Charged and greasy side chains sit close together on this largely helical face of a DUF4160 domain-containing protein from Lachnospiraceae. Its tyrosine rings offer surface to cover, while its glutamates are costly to strip of water, and a binder has to accommodate both.

The target sequence is: MPVYIRYRGWYVYFWTNENDEPIHFHIAQGKPTPNATKIWILQNNSFRLENNNSKVPANVLRHILAVMQVSIEEYKEYWLTYHHEIHYHEPR

The starting binder is a nanobody: QVQLVESGGGLVQAGGSLRLSCAASGSLSNIKFEGWYRQAPGKQRELVAAIALGDRIGYADSVKGRFTLSRDNAKNTVYLQMNSLKPEDTAVYYCNVRISDRYWGQGTQVTVSS

The predicted pose of the binder on its target:
């Protein structure tokens, strides 16, 4: 699983499994885990929190989202090269 | 510095094909990503296809199976073969290269008529 950002012991990453999942990222402390916090990237480049299973503190989450917003196109490029496709979560 | 020159855009009927070229020149050491973005009127620019480190190629879901990205390393040129074109593919297509900085071409118009 590629790690995109490390911040104060927190990791931003995704899994490379061959599922037809919309683009997202995980946040975990220490080391990546399968049930970590999950955040969708929407088509308008906004974020939607699916869950906060890693219990990311508000200040850490705010910082990570700001960095992800600035680098969102670079993140899409990493995602695309590992998953070979990209589509977006459609919220209700 | 890096300079990118796109070519191959134009007007084509739906179902047709075009091949875009992006010739790169300048200081091309340590390319991390290269590929194509597009922007249709009134929409945000979107990633279409990319190569990472010269061997990992990925496509946006909307073009998968229709577009093929390839590279000619001898010419420092990246090609986007676009088949089965749809009116929804109408956009300005931009070549993009990322080293430490990100470089853009000036864009080439692709117009697909129904």
């Amino acid at each position: 699983m590629p790690v995109y950002i490390r911040y104060r012991g927190w990791y931003v990453y995704f899994w490379t499994n061959e599922n037809d999942e919309p683009i997202h990222f995980h946040i975990a402390q220490g080391k990546p885990t399968p049930n970590a916090t999950k955040i969708w990237i929407l088509q308008n480049n906004s974020f939607r929190l699916e869950n906060n299973n890693s219990k990311v503190p508000a200040n850490v989450l705010r910082h990570i989202l700001a960095v992800m917003q600035v680098s969102i196109e670079e993140y899409k490029e990493y995602w695309l090269t590992y998953h070979h496709e990209i589509h977006y979560h459609e919220p209700r | 510095q890096v300079q990118l020159v796109e070519s191959g855009g134009g007007l084509v009927q739906a179902g047709g094909s075009l091949r875009l070229s992006c010739a790169a020149s300048g200081s091309l050491s340590n390319i991390k990503f290269e590929g194509w973005y597009r922007q249709a009127p009134g929409k945000q620019r979107e990633l279409v296809a990319a190569i990472a480190l010269g061997d990992r190629i990925g496509y946006a879901d909307s073009v998968k199976g229709r577009f093929t990205l390839s590279r000619d390393n001898a010419k420092n040129t990246v090609y986007l073969q676009m088949n089965s074109l749809k009116p929804e593919d109408t956009a300005v297509y931009y070549c993009n290269v990322r080293i430490s900085d990100r470089y853009w071409g000036q864009g080439t118009q692709v117009t697909v008529s129904s």

All structures and outcomes here are computed, so every statement about binding reflects a calculation and none a measurement. Residues are numbered sequentially along each chain, without an antibody numbering scheme.

The starting nanobody cannot be placed reliably on the target, so it has no contacts to assign. The first mutant changes glycine 54 to glutamate and isoleucine 57 to threonine in the CDR2 loop, and isoleucine 99 to methionine in CDR3. It ranks higher and becomes the working design. A defined pose appears, with the backbone of Thr57 hydrogen bonding to the target's His84, while Glu54 and Met99 make no lasting contact. A backbone bond does not require threonine, so the contacts leave open which change helps.

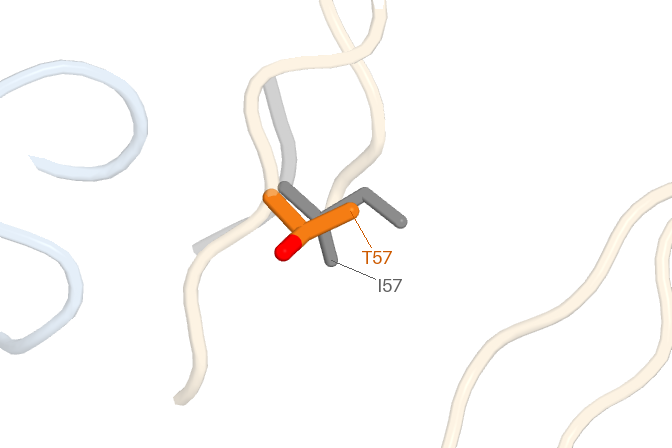
Isoleucine 57 to threonine, with the old side chain gray and the new one orange; target residues, blue in close-ups, are too distant to appear here. These views use one predicted model apiece and draw its polar contacts as dashes; the text counts only contacts that most of the models share.

Arginine 56 to isoleucine replaces a CDR2 side chain that lies against the target's Thr81 and Tyr82. Predicted affinity falls. The mutant has no dependable pose, perhaps because short, branched isoleucine lacks the reach and polar tip that arginine brings to this patch.

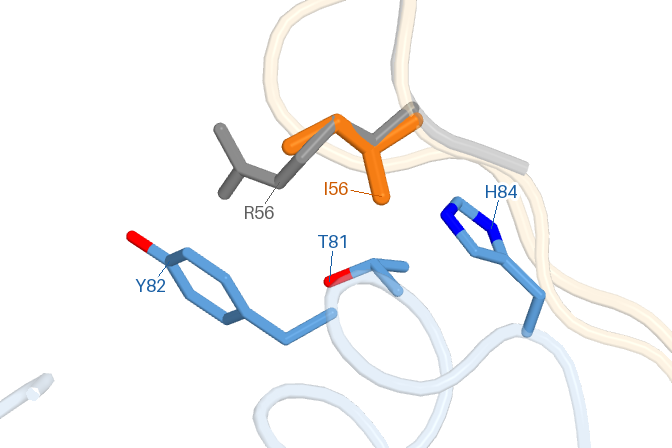
Arginine 56 to isoleucine, overlaid on the earlier pose beside target Thr81, Tyr82 and His84.

The next mutant combines phenylalanine 33 to lysine in CDR1 with arginine 56 to glutamine and tyrosine 59 to tryptophan in CDR2. Phe33 rests on target Glu77, Arg56 on target Thr81 and Tyr82, and Tyr59 pairs backbone to backbone with target His84. The mutant ranks far lower and cannot be placed with confidence. Lysine might seem a natural partner for glutamate, but it may be a poor exchange for a ring's broad surface. The other changes could equally be responsible.

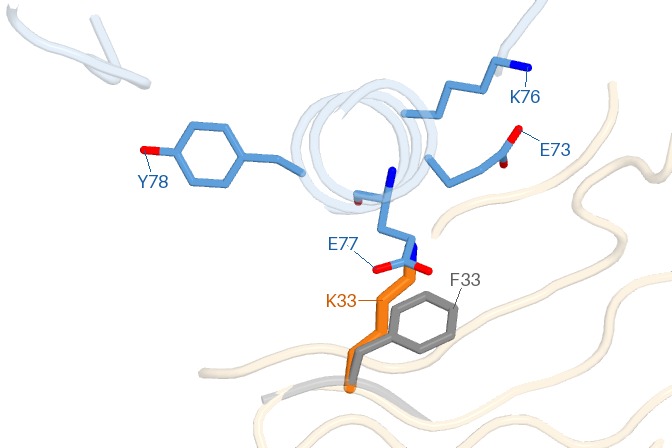
Phenylalanine 33 to lysine, overlaid on the earlier pose with target Glu73, Lys76, Glu77 and Tyr78.

Alanine 52 to proline alters a small CDR2 residue touching the target's Thr81. This mutant is predicted to bind more weakly, and its pose is uncertain. Proline restricts the backbone and removes an amide hydrogen, either of which could disturb the loop.

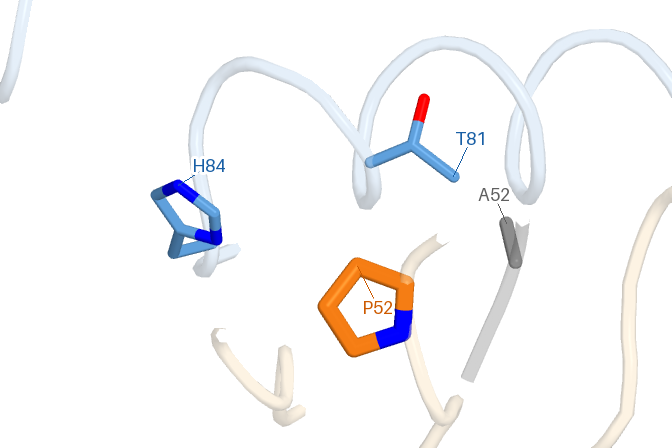
Alanine 52 to proline, near target Thr81 and His84.

Arginine 56 to isoleucine returns, now with glycine 58 to arginine. In the working design, Arg56 covers target Thr81 and Tyr82, and Gly58 only grazes target Leu80 and His84. Predicted affinity is about level, and neither change is kept. The nanobody adopts a different pose: Ile56 meets the target's Ile5, Tyr7 and Val67, while Arg58 lies against the target's Tyr4 and Tyr78 and hydrogen bonds to the backbone of that Tyr4. Arg58 thus appears to offset the cost of Ile56 by supporting another way of docking.

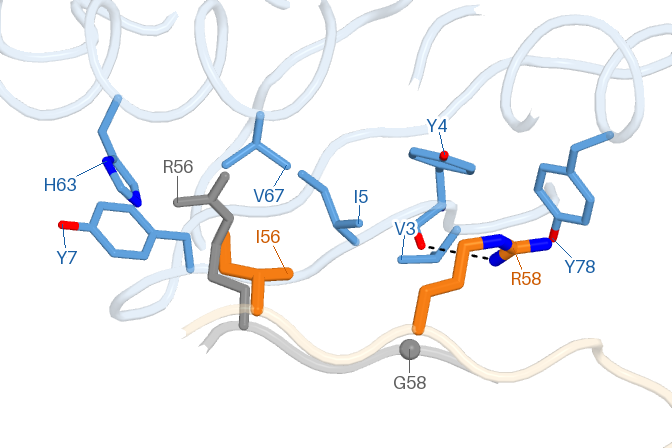
Arginine 56 to isoleucine and glycine 58 to arginine, with the old binder overlaid on the new pose near target Tyr4, Ile5, Tyr7, Val67 and Tyr78.

Arginine 56 to tyrosine is paired with arginine 98 to tyrosine. The former residue contacts target Thr81 and Tyr82; the latter, in CDR3, leans on target Glu74 and forms a salt bridge with target Glu77. Predicted affinity falls steeply, and no clear pose emerges. Removing two positive charges opposite an acidic helix is a plausible cause, though the two effects cannot be separated.

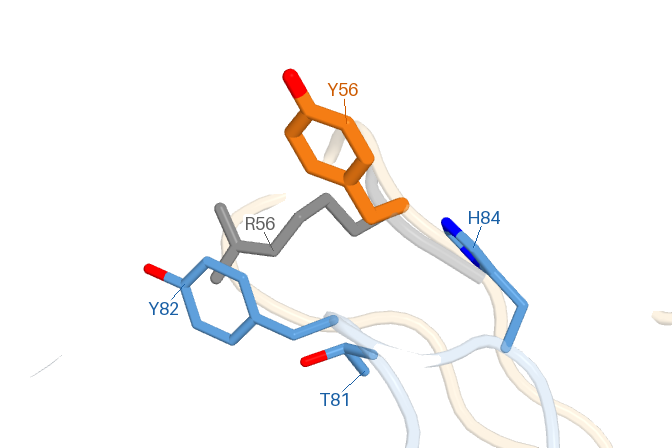
Arginine 56 to tyrosine, overlaid on the earlier pose beside target Thr81, Tyr82 and His84.

Another mutant changes alanine 52 to serine, against target Thr81, and aspartate 101 to glutamate, at a CDR3 position without stable target contact. It ranks higher, and both changes are carried forward. Ser52 still touches Thr81 and Glu101 remains unengaged, but their surroundings adjust. The binder's Lys32 gains a salt bridge to target Glu74, and its Phe33 reaches target Tyr78 and Thr81, while its Arg98 gives up packing on Glu74 and the bridge to Glu77. The gain may come from better seating of CDR1, prompted by either change.

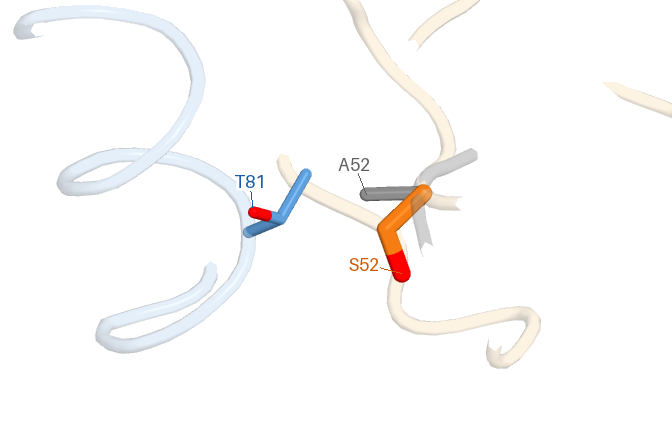
Alanine 52 to serine, beside target Thr81.

Serine 52 to arginine comes with asparagine 96 to tyrosine in CDR3. Ser52 sits against target Thr81, and Asn96 just brushes target Glu77. The mutant is predicted to bind much more weakly and has no reliable placement. Both replacements add considerable bulk, which may hold the nanobody away from the helix.

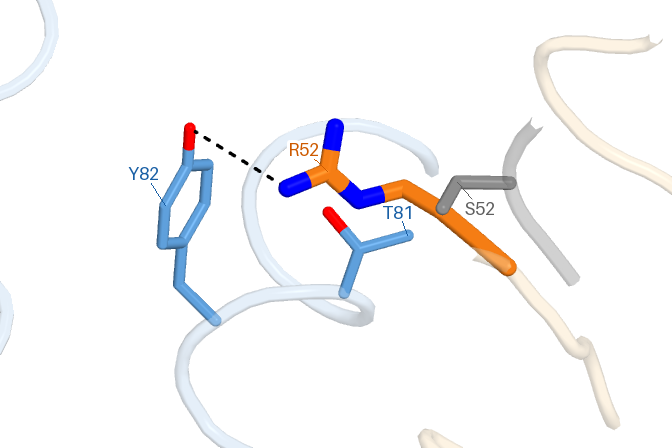
Serine 52 to arginine, near target Thr81 and Tyr82.

Within CDR2, serine 52 to asparagine and threonine 57 to isoleucine alter the residues that touch target Thr81 and bond through the backbone to target His84, respectively. This pair ranks far lower, with its pose unresolved. Isoleucine restores the residue of the starting design, which also lacked a pose. That hints at a role for threonine in shaping the loop, but crowding by Asn52 is just as possible.

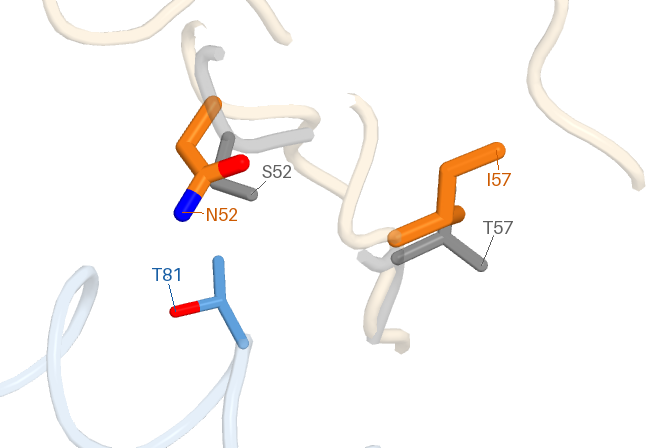
Threonine 57 to isoleucine and serine 52 to asparagine, with target Thr81.

Phenylalanine 33 to leucine and serine 52 to threonine come next. Phe33 now spans the target's Glu77, Tyr78 and Thr81, sharing the last with Ser52. Predicted affinity falls sharply, and the docking becomes uncertain. Although both changes look conservative, leucine lacks a flat face and threonine adds a branch near the backbone, so exact shape may matter at one or both positions.

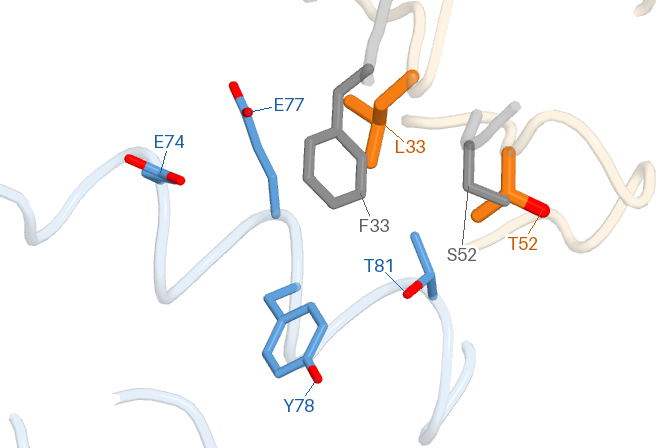
Phenylalanine 33 to leucine and serine 52 to threonine, with target Glu74, Glu77, Tyr78 and Thr81.

Arginine 56 to tryptophan is combined with asparagine 96 to lysine. Arg56 lies along target Thr81 and Tyr82 and hydrogen bonds to the backbone of Thr81, while Asn96 scarcely reaches target Glu77. The mutant ranks much lower and finds no convincing pose. A rigid indole may be unable to reproduce arginine's bond, and any attraction between the new lysine and the acidic helix fails to rescue the pair.

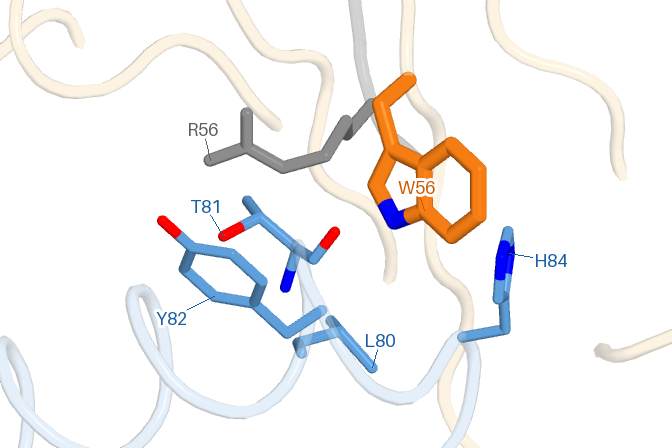
Arginine 56 to tryptophan, among target Leu80, Thr81, Tyr82 and His84.

Arginine 98 to lysine changes only the CDR3 residue that, in the current working design, forms a salt bridge with target Glu74. The mutant is predicted to bind more tightly and takes over as the working design. Lys98 rests against Glu74, with no salt bridge in this model. The contacts do not explain the gain, though a slimmer side chain of the same charge may fit more easily.

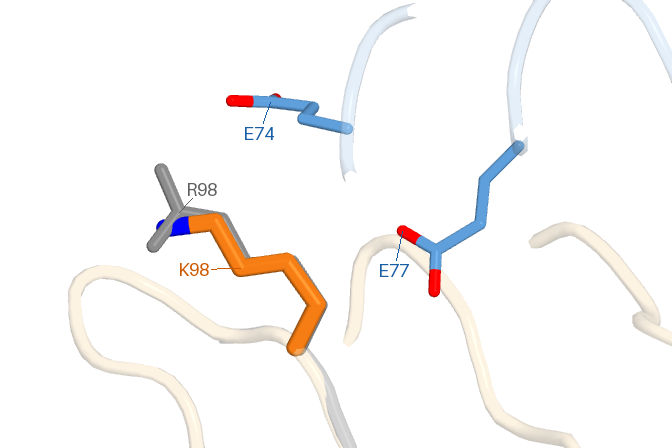
Arginine 98 to lysine, beside target Glu74 and Glu77.

Lysine 32 to arginine in CDR1 joins isoleucine 51 to leucine and tyrosine 59 to phenylalanine in CDR2. The old residues respectively form a salt bridge with target Glu74, skim target Thr81 and pair with the backbone of target His84. The combination ranks lower. All those interactions survive, and the binder's Phe33 even adds contact with Glu74, so the loss has no evident cause at the interface.

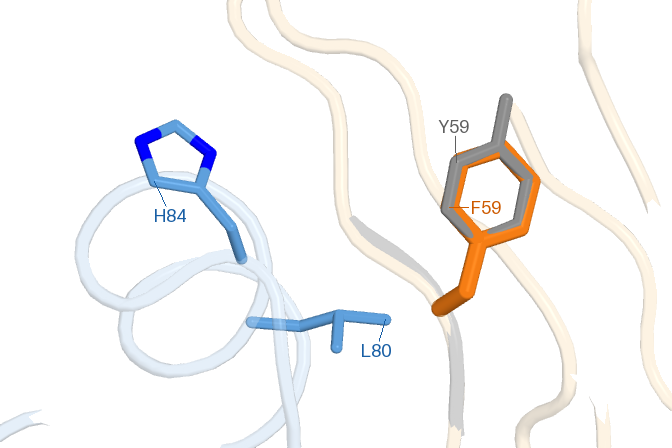
Tyrosine 59 to phenylalanine, near target Leu80 and His84.

Arginine 56 to phenylalanine and tyrosine 59 to serine affect Arg56's hold on target Thr81 and Tyr82, and the residue paired with the backbone of target His84. Predicted affinity falls a long way, leaving no trustworthy pose. The phenylalanine side chain cannot donate arginine's hydrogen bond. Serine could keep a backbone pairing but may support that stretch of CDR2 less well.

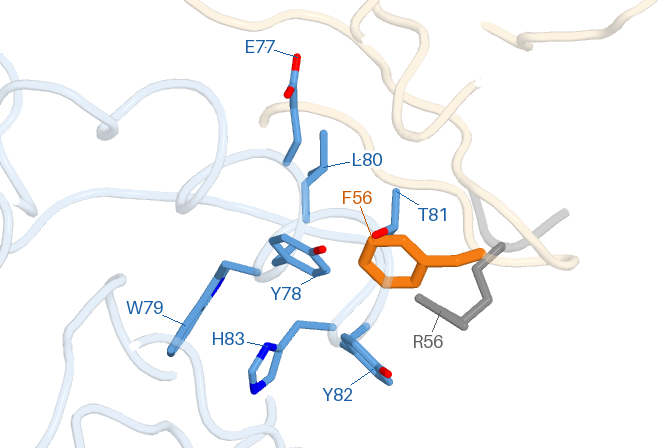
Arginine 56 to phenylalanine, overlaid on the earlier pose along target Glu77 through His83.

The next mutant carries lysine 32 to leucine, leucine 53 to serine and glycine 58 to phenylalanine. Lys32 has its salt bridge to target Glu74, Leu53 has no consistent partner, and Gly58 lightly touches target Leu80, Thr81 and His84. Predicted affinity rises, and all three changes enter the working design.

The pose shifts, with Leu32 against target Tyr4 and Tyr78, Phe58 covering target Leu80 and His84, and Ser53 making no steady contact. The binder's Phe33 trades target Thr81 for Glu74, its Tyr37 moves from target Glu73 to Glu77, and its Ala50 also reaches Glu77, while its Gln44 leaves target Asn44. New nonpolar packing in two loops plausibly outweighs the lost salt bridge, although no single change can take the credit.

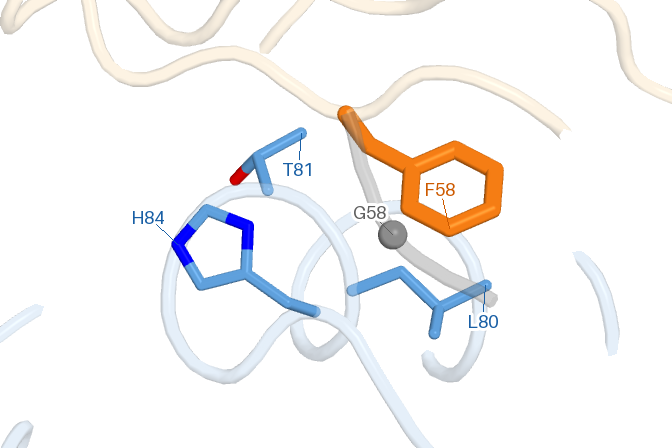
Glycine 58 to phenylalanine, with target Leu80, Thr81 and His84.

Leucine 32 to methionine, phenylalanine 33 to lysine and arginine 56 to tyrosine are tried together. Leu32 contacts target Tyr4 and Tyr78, and Phe33 contacts target Glu74, Glu77 and Tyr78. Arg56 now lies on target Tyr82 and bonds to its backbone. The mutant ranks far lower, without a settled pose. Lys33 and Tyr56 each appeared in earlier low-ranking combinations, which makes them suspects without clearing methionine.

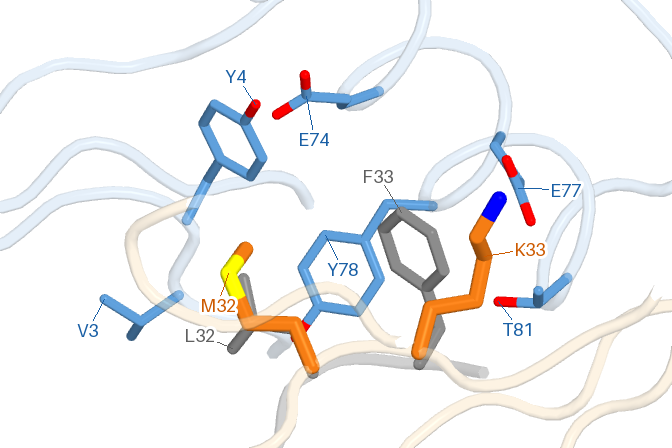
Phenylalanine 33 to lysine and leucine 32 to methionine, overlaid on the earlier pose near target Tyr4, Glu74, Glu77 and Tyr78.

In CDR2, alanine 50 to leucine accompanies threonine 57 to serine and phenylalanine 58 to arginine. Ala50 touches target Glu77, Thr57 bonds through its backbone to target His84, and Phe58 covers target Leu80 and His84. The result is predicted to bind far more weakly. Leu50 now meets target Thr81, which Ser57 only grazes, and Arg58 lies on Leu80 and Thr81 while bonding to the His84 backbone. The binder's Phe33 and Leu47 lose Glu77, and its Lys98 loses a contact with target Tyr4. The larger residue at 50 may lever the nanobody off the helix, so that the local contacts come at a cost elsewhere.

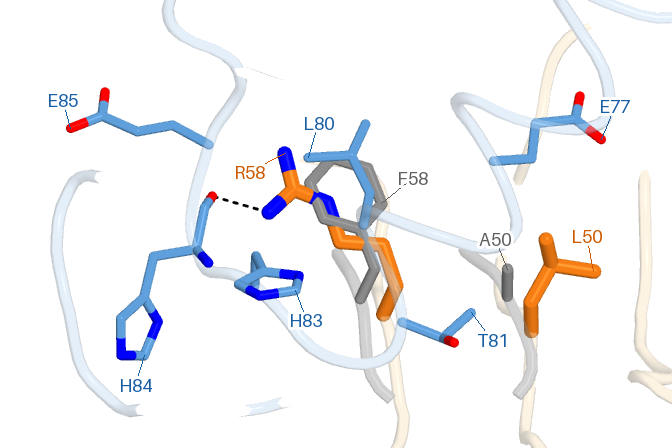
Phenylalanine 58 to arginine and alanine 50 to leucine, near target Glu77, Leu80, Thr81 and His84.

Phenylalanine 33 to tyrosine is coupled with serine 52 to aspartate. Phe33 sits among target Glu74, Glu77 and Tyr78, and Ser52 now touches and hydrogen bonds to target Tyr82. Predicted affinity falls heavily, and the complex is no longer well defined. The added hydroxyl may lack room, or aspartate may bring an unwelcome negative charge toward an acidic surface.

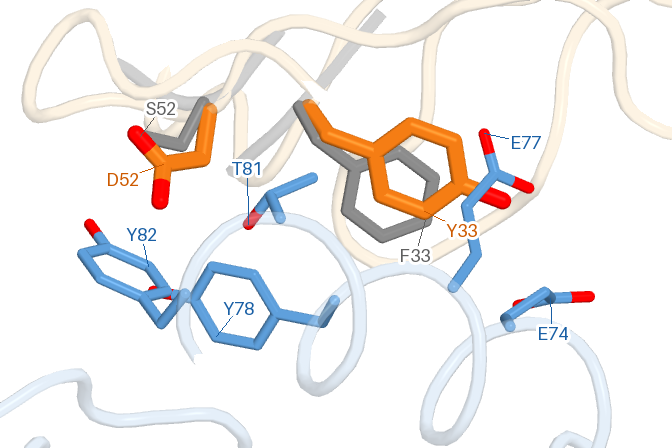
Phenylalanine 33 to tyrosine and serine 52 to aspartate, overlaid on the earlier pose with target Glu74, Glu77, Tyr78, Thr81 and Tyr82.

Leucine 32 to tyrosine replaces the CDR1 side chain nestled against target Tyr4 and Tyr78. On its own, this change ranks far lower and leaves no credible pose. Aromatic neighbors do not guarantee favorable stacking, and the long, rigid ring probably fits poorly where leucine, or earlier a flexible lysine, is accommodated.

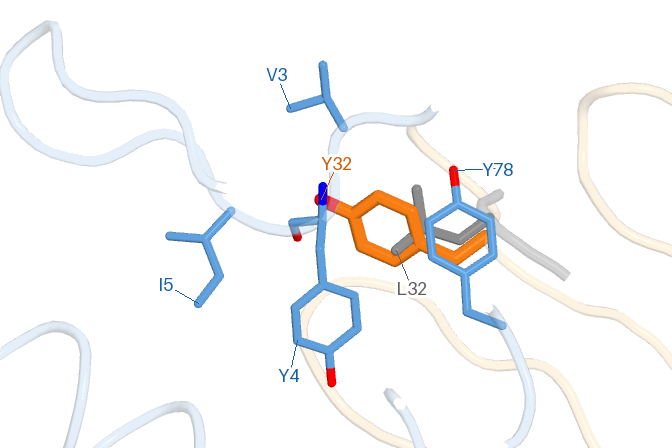
Leucine 32 to tyrosine, overlaid on the earlier pose beside target Val3, Tyr4, Ile5 and Tyr78.

The best design overall carries Leu32, Ser52, Ser53, Glu54, Thr57, Phe58, Lys98, Met99 and Glu101. It ranks far higher than the start and has a confidently predicted interface.

Its sequence is: QVQLVESGGGLVQAGGSLRLSCAASGSLSNILFEGWYRQAPGKQRELVAAISSEDRTFYADSVKGRFTLSRDNAKNTVYLQMNSLKPEDTAVYYCNVKMSERYWGQGTQVTVSS

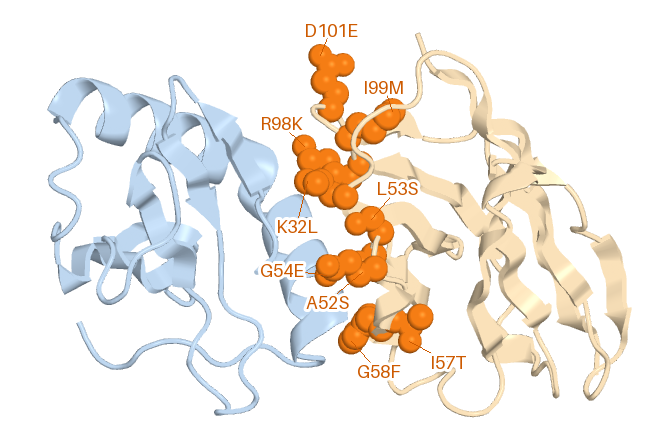
The whole final complex, with the target pale blue, the binder pale orange and side chains that differ from the start as orange spheres.

The predictions favor a binder that covers the target's nonpolar patches with closely fitted side chains and gives its glutamates polar partners. In CDR1, that means leucine at 32 against target Tyr4 and Tyr78, and phenylalanine at 33 across target Glu74, Glu77 and Tyr78. In CDR2, small Ser52, Glu54 and long Arg56 all touch and hydrogen bond to target Tyr82, while the backbone of Thr57 bonds to target His84 and the ring of Phe58 covers target Leu80 and His84. Positive charge suits CDR3, where Lys98, preferred over arginine in a direct comparison, ends up bridging to target Glu74, and Arg102 to target Glu77. That glutamate also receives a hydrogen bond from the binder's framework Tyr37 and packing from its Leu47 and Ala50.

The clearest things to avoid, each tested alone, are tyrosine at 32, proline at 52 and isoleucine at 56 without a compensating change. Combined changes argue more tentatively against replacing Phe33, putting an aromatic ring at 56, enlarging 50 or 96, or going beyond serine in size at 52. Across this site, the predictions favor a close fit over added bulk or charge pairing alone.